Side-chain edits to a nanobody against a DUF982 domain-containing protein

The surface covered by the starting nanobody was made up of two neighbouring helical stretches, the edge of a strand and a short segment near the target's N terminus. The helices offered hydrophobic side chains bordered by histidines, a glutamate and a lysine. The target was a DUF982 domain-containing protein from Hyphomicrobiales, and the sequence used may be just one domain of it.

Target sequence: MQQQDRPEASQIVWLTPVDLHIEGQGHRILRGPCDALCYLVHEWSSIHGLYYERAKQSCIEALHHTRCAEEARRDVLSAVEHSADQTSH

Starting nanobody (VHH): QVQLVESGGGLVQAGGSLRLSCAASGSDFILISMGWYRQAPGKQRDFLAVITFGGSTNYADSVKGRFTISRDNAKNTAYLQMNSLKVEDTAVYYCAALTLEDLDKLYWGQGTQVTVSS

This is the structural model for those sequences.
């Protein structure tokens, strides 16, 4: 029973997209927790610290409708900010 | 629950092109995204490209402009078109997928060897 429907979870969007400025690549736009989770699992190159794990879990919970999508947005921003601070110094 | 099979690897001369395919099969899965990675001997597995179900793409700097990821949703298949190949592109290439049913991990294929000769 194979289902290839567009997942409702991928339609969850934030009021304001996250706009990541990645040196050498311009802007990476994350429209919601699905985009963010894809970024965290495929493209993340930094250490998987506590902020990373929290952001990942929050995105998963938002996609399952057990956490507010805007809370997941905040957690993603925190993970990015702490990763950039560590790498910039 | 889902299996990924890469194909299209082989030997190619530098400057040449190669197209890799990754077919997903199984039961009761919904693809969120598919990605391509590579691992050269003695190195870590490196991210190359990702495509989401909606068609958004992103690339590692090292392959941007030379590699193109695409997908065929009806076939649950992702493709990696590799142009202007260099000896340093020699590696085992892996496909990965994120599914709605198992959002906390990636599924991996067994890999396909690409060898670029000068």
């Amino acid at each position: 029973m194979q289902q290839q429907d567009r997942p409702e979870a991928s339609q969850i969007v934030w009021l304001t997209p996250v706009d990541l400025h990645i040196e050498g690549q311009g802007h990476r736009i994350l429209r919601g927790p699905c985009d963010a989770l894809c970024y965290l699992v495929h493209e993340w190159s930094s250490i998987h610290g506590l902020y990373y794990e929290r952001a990942k879990q929050s995105c998963i919970e938002a996609l399952h409708h057990t956490r507010c999508a805007e809370e997941a947005r905040r957690d993603v921003l925190s993970a990015v900010e702490h990763s950039a601070d560590q790498t910039s110094h | 629950q889902v299996q990924l099979v890469e194909s299209g690897g082989g030997l190619v001369q530098a400057g040449g092109s190669l197209r890799l395919s990754c077919a997903a099969s199984g039961s009761d899965f919904i693809l969120i995204s598919m990605g391509w990675y590579r691992q050269a001997p003695g190195k870590q597995r490196d991210f190359l490209a990702v495509i989401t179900f909606g068609g958004s793409t992103n690339y590692a700097d090292s392959v941007k402009g030379r590699f193109t990821i695409s997908r065929d949703n009806a076939k649950n298949t992702a493709y990696l078109q590799m142009n202007s190949l260099k000896v340093e592109d020699t590696a085992v290439y892996y496909c990965a997928a994120l599914t709605l049913e198992d959002l906390d991990k990636l599924y991996w294929g067994q890999g396909t060897q690409v060898t670029v000769s000068s």

All structures and binding effects described here were computed, and however plausible, they remain predictions. Residues are numbered sequentially along each chain, without an antibody numbering scheme. Each mutant carried one edit and was compared with the parent sequence, meaning the best design up to that point.

The first edit was Leu103 to Asp, in the nanobody's CDR3. The leucine rested against the target's Leu37, Ile60, Leu63 and His64, a mostly hydrophobic patch spanning both helices. This mutant was far inferior by the score, and it could not be placed on the target with confidence. A short, charged side chain probably covered the patch poorly and was costly to remove from water.

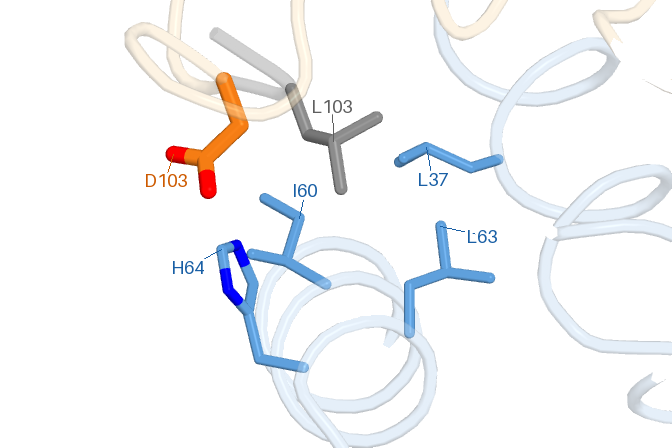
Leu103 to Asp, with the old side chain in gray, the new one in orange and the target's Leu37, Ile60, Leu63 and His64 in blue. The close-ups each come from a single predicted structure, whose polar contacts are dashed; the description keeps to bonds found in a majority of the models.

In CDR2, Val50 to Arg replaced a small side chain lying against the target's His42 and Glu43. By the score, the mutant was about level with the parent sequence, which was kept. The arginine retained both contacts and formed a salt bridge with Glu43. The cost of desolvating and ordering a long, charged side chain may have cancelled that attraction.

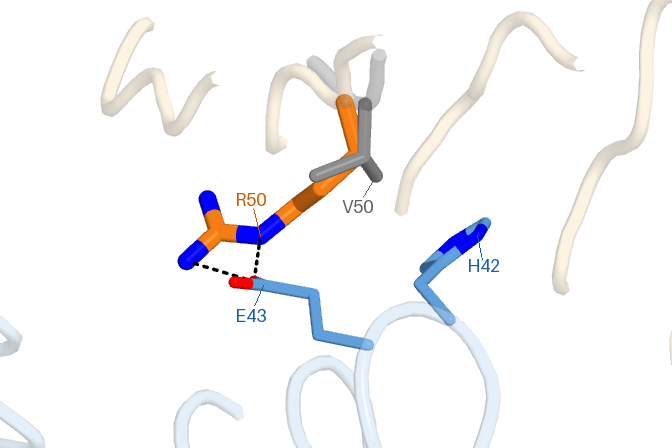
Val50 to Arg, beside the target's His42 and Glu43.

Leu103 to Gln put a neutral amide where the leucine had met the target's Leu37, Ile60, Leu63 and His64. The result was far inferior by the score, with no reliable binding arrangement. Since glutamine carries no charge, polarity or a change of shape seemed enough to upset this site.

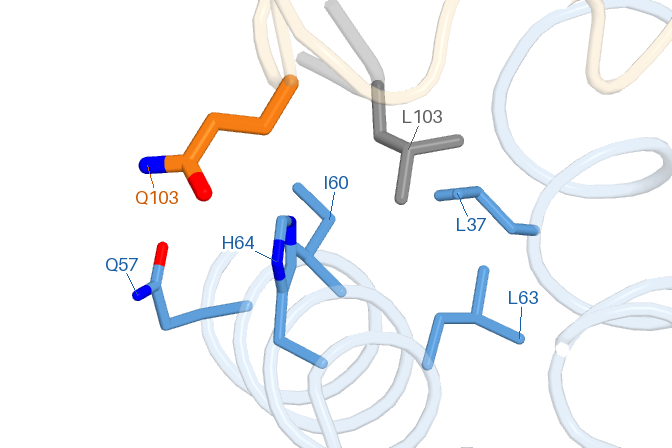
Leu103 to Gln, with the target's Leu37, Gln57, Ile60, Leu63 and His64.

Ser27 to Leu altered a CDR1 residue that had no consistent contact with the target. The mutant proved inferior by the score. The leucine made no lasting contact either, so the interface did not explain the loss, although an effect on the loop's conformation was possible.

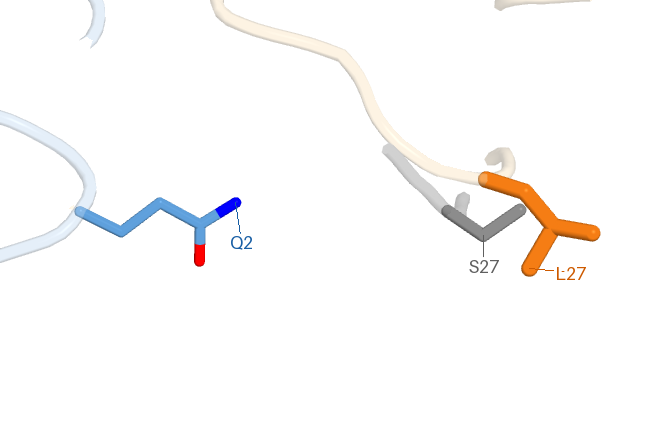
Ser27 to Leu, shown with the target's Gln2.

Leu106 to Ser shortened a CDR3 side chain that leaned on the target's Val41 and His42. By the score, this mutant was inferior to the parent sequence. The serine only grazed Val41 and no longer reached His42, which suggested that the leucine's nonpolar bulk had been useful there.

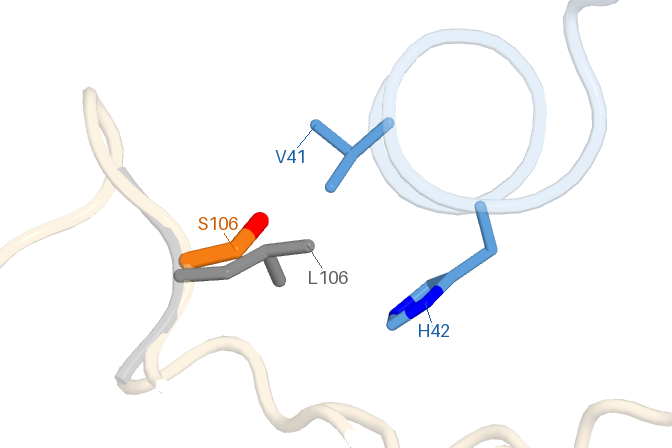
Leu106 to Ser, next to the target's Val41 and His42.

Ile32 to Val removed one carbon from a CDR1 residue in contact with the target's Pro7. The score was essentially unchanged, and the edit was not carried forward. The valine lost Pro7 and brushed the target's Cys34 and Cys38 instead. This particular contact with the proline apparently contributed little.

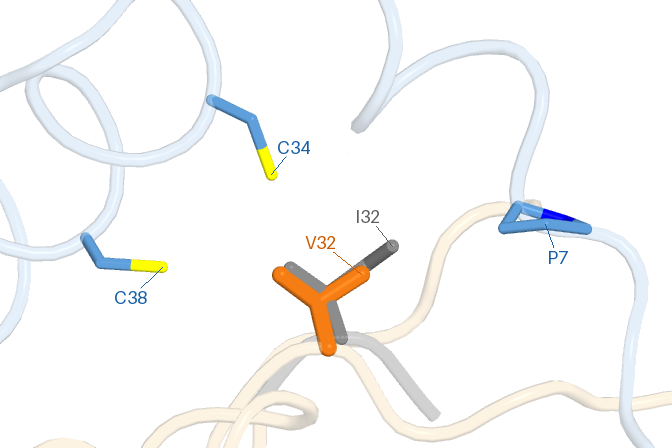
Ile32 to Val, with the target's Pro7, Cys34 and Cys38.

Leu103 to Glu brought a longer acidic side chain to the leucine's place against the target's Leu37, Ile60, Leu63 and His64. It was inferior by the score, though less severely than the aspartate or glutamine. Again no dependable complex was predicted. A carboxylate presumably suited the hydrophobic patch badly, but there were no contacts to explain the smaller loss.

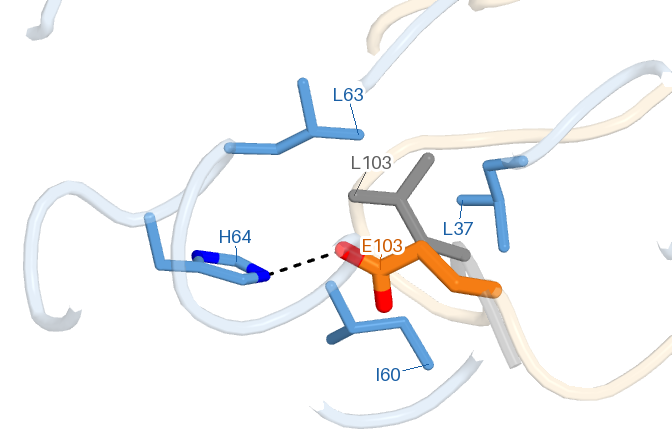
Leu103 to Glu, facing the target's Leu37, Ile60, Leu63 and His64.

Leu103 to Ile kept the size and hydrophobicity of the side chain touching the target's Leu37, Ile60, Leu63 and His64, while moving its branch point. The mutant came out far inferior by the score, and its position on the target was uncertain. Hydrophobicity alone was evidently insufficient. Isoleucine branches next to the backbone, which may have spoiled the fit or strained the loop.

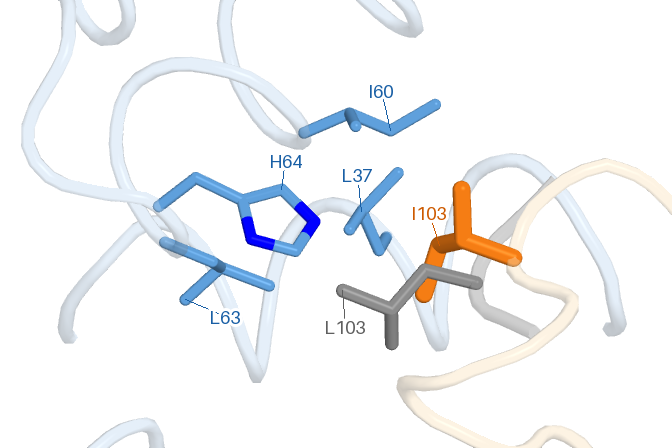
Leu103 to Ile, against the target's Leu37, Ile60, Leu63 and His64.

Ser33 to Asp changed a CDR1 residue that hydrogen-bonded to the target's His42. By the score it was far inferior, and the mutant found no trustworthy docking position. Aspartate can pair with histidine, but it is larger than serine, charged and unable to donate a hydrogen bond in its usual state. Any of these differences could have mattered in so central a spot.

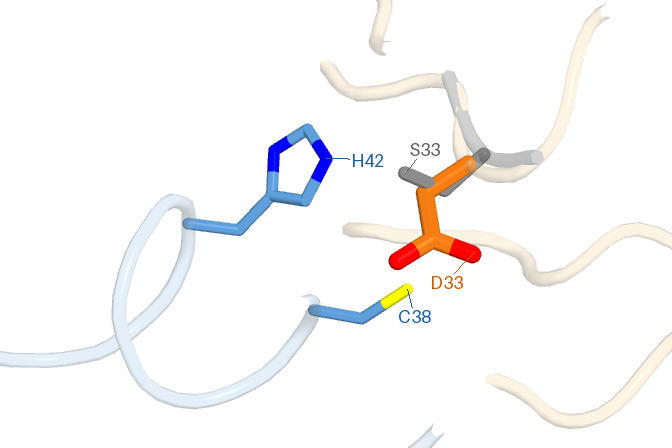
Ser33 to Asp, laid onto the parent sequence's pose, with the target's Cys38 and His42.

With Leu103 to Trp, a large aromatic residue took over from the leucine at the target's Leu37, Ile60, Leu63 and His64. This mutant was far inferior by the score. No convincing complex emerged, perhaps because the rigid indole was too bulky for the space that leucine had filled.

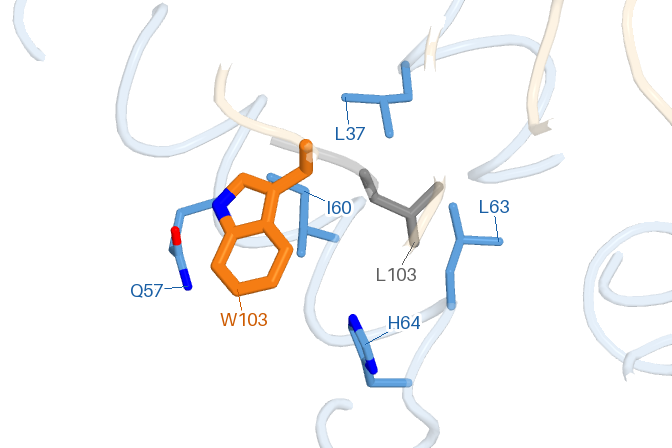
Leu103 to Trp, with the target's Leu37, Gln57, Ile60, Leu63 and His64.

Leu98 to Pro affected a CDR3 residue nestled against the target's Leu37, Cys38 and Val41. The score placed it as inferior to the parent sequence. The proline made only glancing contact with Val41 and His42. Elsewhere, the nanobody's Leu106 lost His42, its Val50 gained Cys38, and its Asp104 traded a backbone hydrogen bond to the target's Lys56 for a salt bridge. Proline probably both removed hydrophobic contact and shifted the loop.

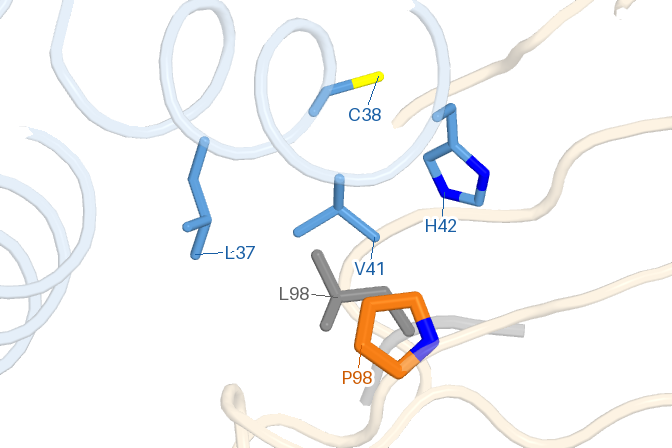
Leu98 to Pro, near the target's Leu37, Cys38, Val41 and His42.

Phe53 to Tyr added a hydroxyl to a CDR2 ring that lay against the target's Arg6 and Pro7. The mutant was superior by the score and became the parent sequence. The tyrosine kept both contacts, reached the target's Gln4 and hydrogen-bonded to its backbone. The gain likely came from preserving the ring while offering a polar group to the exposed main chain.

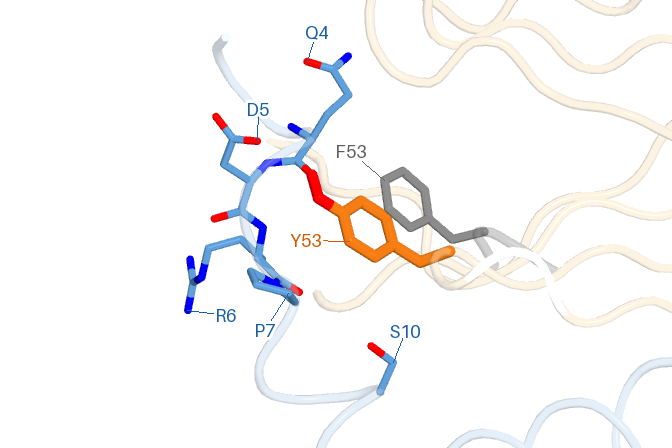
Phe53 to Tyr, with the target's Gln4, Asp5, Arg6, Pro7 and Ser10.

On this new background, Leu103 to Asn swapped the leucine that contacted the target's Leu37, Ile60, Leu63 and His64 for an amide of similar outline. It was far inferior by the score, and the way it sat on the target was unresolved. Taken with the isoleucine result, this implied that the site needed leucine's shape and its nonpolar character together.

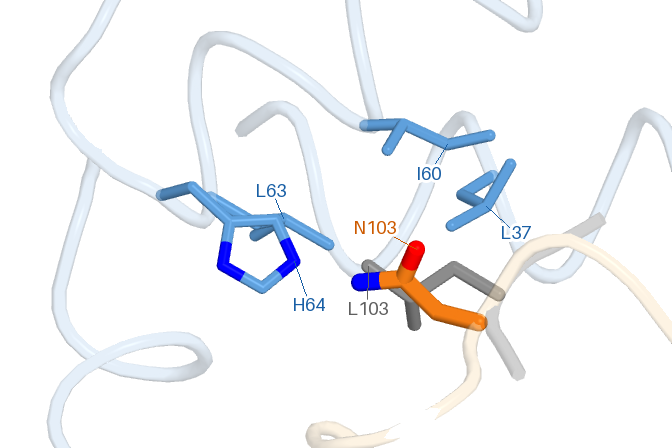
Leu103 to Asn, beside the target's Leu37, Ile60, Leu63 and His64.

Tyr53 to Gln exchanged the ring that touched the target's Gln4, Arg6 and Pro7, and bonded to the Gln4 backbone, for a flexible amide. By the score, the mutant was inferior. The glutamine instead met the target's Glu8 and hydrogen-bonded to the backbone of Ala9, while the nanobody's Lys64 lost a hydrogen bond to the backbone of the target's Gln25. A backbone bond apparently could not make up for the missing aromatic surface.

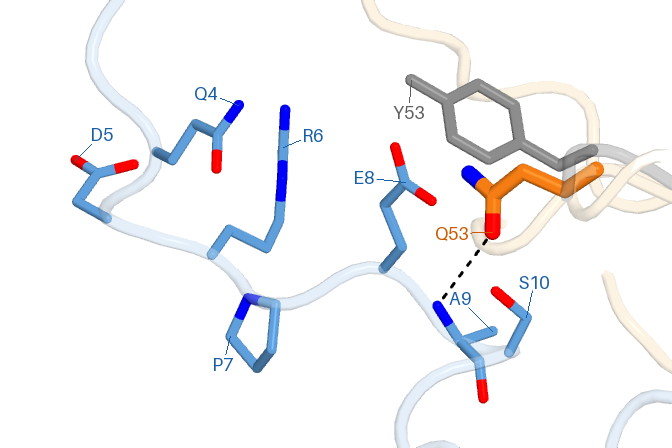
Tyr53 to Gln, along the target's segment from Gln4 to Ser10.

Ile30 to Lys introduced a charge into CDR1. The isoleucine had touched the target's Pro7 in the starting design and lay against Gln3 in the current parent sequence. The mutant was far inferior by the score, with no credible placement on the target. Lost hydrophobic contact or repulsion from the target's Arg6 might have been responsible, but neither could be confirmed.

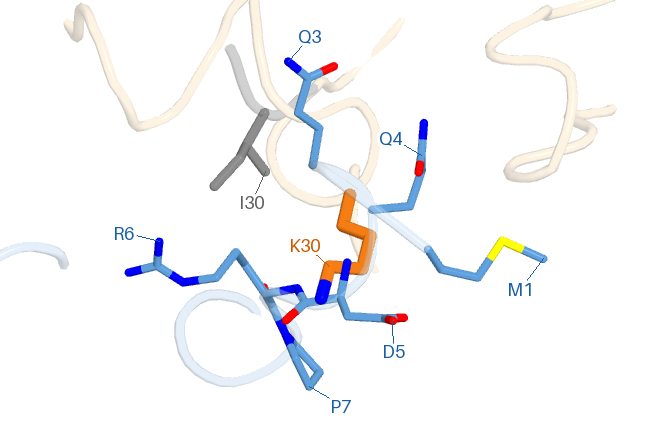
Ile30 to Lys, laid onto the parent sequence's pose, with the target's Met1 and Gln3 through Pro7.

Leu106 to Glu placed an acid where the leucine had covered the target's Val41 and His42. The outcome was far inferior by the score. The glutamate still met Val41 and hydrogen-bonded to His42. The nanobody's Asp61 gained contact with the target's Gln25, but its Tyr53 lost Arg6 and its Asp104 lost the backbone bond to Lys56. As with serine, a polar group seemed a poor substitute here, and partly burying a charge probably added to the cost.

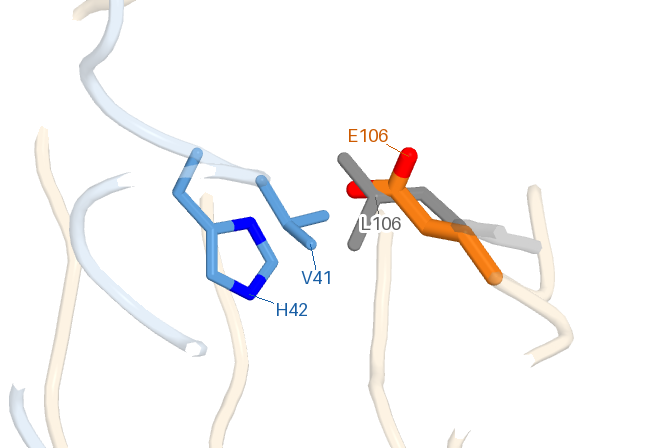
Leu106 to Glu, beside the target's Val41 and His42.

Leu100 to Trp enlarged a CDR3 residue that only skimmed the target's His64. This mutant was far superior by the score and took over as the parent sequence. The tryptophan lay against the target's Asp5, Ala9, Leu63 and His64. The nanobody's Asp61 gained contact with Gln25, while its Ser33 lost Cys38 and its Leu103 gave up Leu63. The broad indole probably filled unused space, bridging the target's N-terminal segment and the end of a helix.

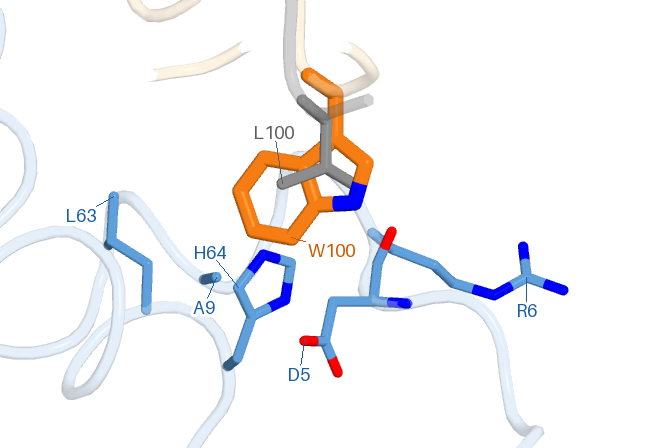
Leu100 to Trp, with the target's Asp5, Arg6, Ala9, Leu63 and His64.

Met34 to Asn changed a CDR1 residue in marginal contact with the target's His42. The two sequences were comparable by the score, so the methionine stayed. The asparagine touched His42 just as lightly. The nanobody's Thr52 gained contact with the target's Cys38, and its Asp61 lost a main-chain hydrogen bond to Gly24. The side chain at position 34 seemed to contribute little directly to the interface.

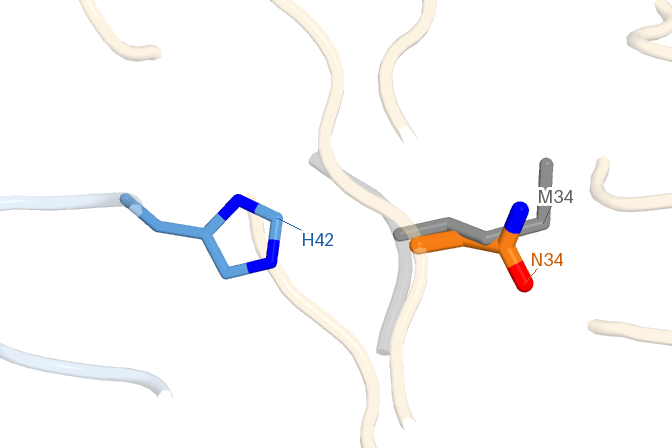
Met34 to Asn, near the target's His42.

Trp100 to Tyr put a smaller aromatic ring in place of the indole spanning the target's Asp5, Ala9, Leu63 and His64. By the score, it was far inferior to the parent sequence. The tyrosine kept His64 and hydrogen-bonded to the backbone of Leu63, and the nanobody's Leu103 regained contact with Leu63. However, position 100 no longer reached Asp5 or Ala9, supporting the idea that tryptophan's value lay in bridging the two regions.

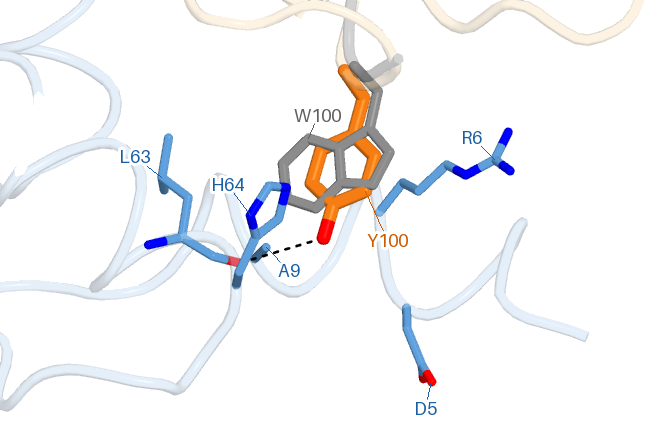
Trp100 to Tyr, with the target's Asp5, Arg6, Ala9, Leu63 and His64.

The best design overall carried two edits, Phe53 to Tyr and Leu100 to Trp. It was far superior to the starting nanobody by the score, and its interface was predicted with confidence.

Final nanobody: QVQLVESGGGLVQAGGSLRLSCAASGSDFILISMGWYRQAPGKQRDFLAVITYGGSTNYADSVKGRFTISRDNAKNTAYLQMNSLKVEDTAVYYCAALTWEDLDKLYWGQGTQVTVSS

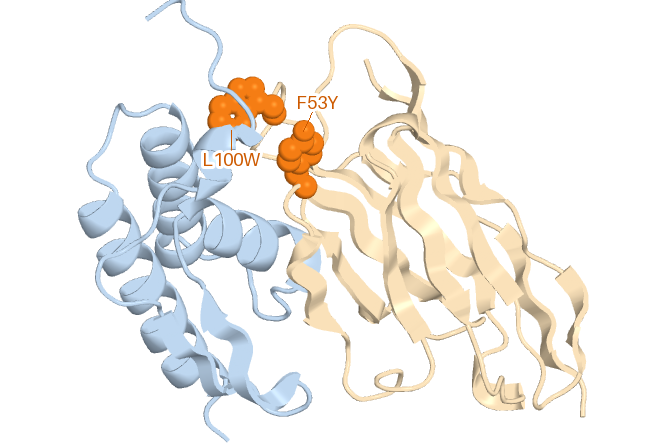
The whole final complex, with the target in pale blue, the nanobody in pale orange and the side chains that differ from the start as orange spheres.

For this target, the predictions favored a closely fitted hydrophobic CDR3. Leu103 belonged against the target's Leu37, Ile60 and His64, where all six replacements were inferior. Leu98 and Leu106 covered the target's Leu37, Val41 and His42 between them, and Trp100 linked Asp5 and Ala9 to Leu63 and His64. Near the target's Pro7, the preferred nanobody residues were Ile30 and an aromatic ring at 53. Tyrosine was best there, although only its Pro7 contact persisted in the final model.

Polar contacts in that model included hydrogen bonds from the nanobody's Ser33 and Tyr37 to the target's His42, from Asn58 to Glu43, from Ser56 to Arg31, and from Asp61 to the backbone of Gly24 and Gln25. Of these nanobody residues, only Ser33 was edited, and the small neutral serine was preferred. Nanobody positions 32, 34 and 50 tolerated the one substitution tried at each. The predictions argued against leucine at 27, charge at 30 or 33, proline at 98, a smaller side chain at 100, polar residues at 103 or 106, and giving up well-fitted nonpolar contact for an extra hydrogen bond.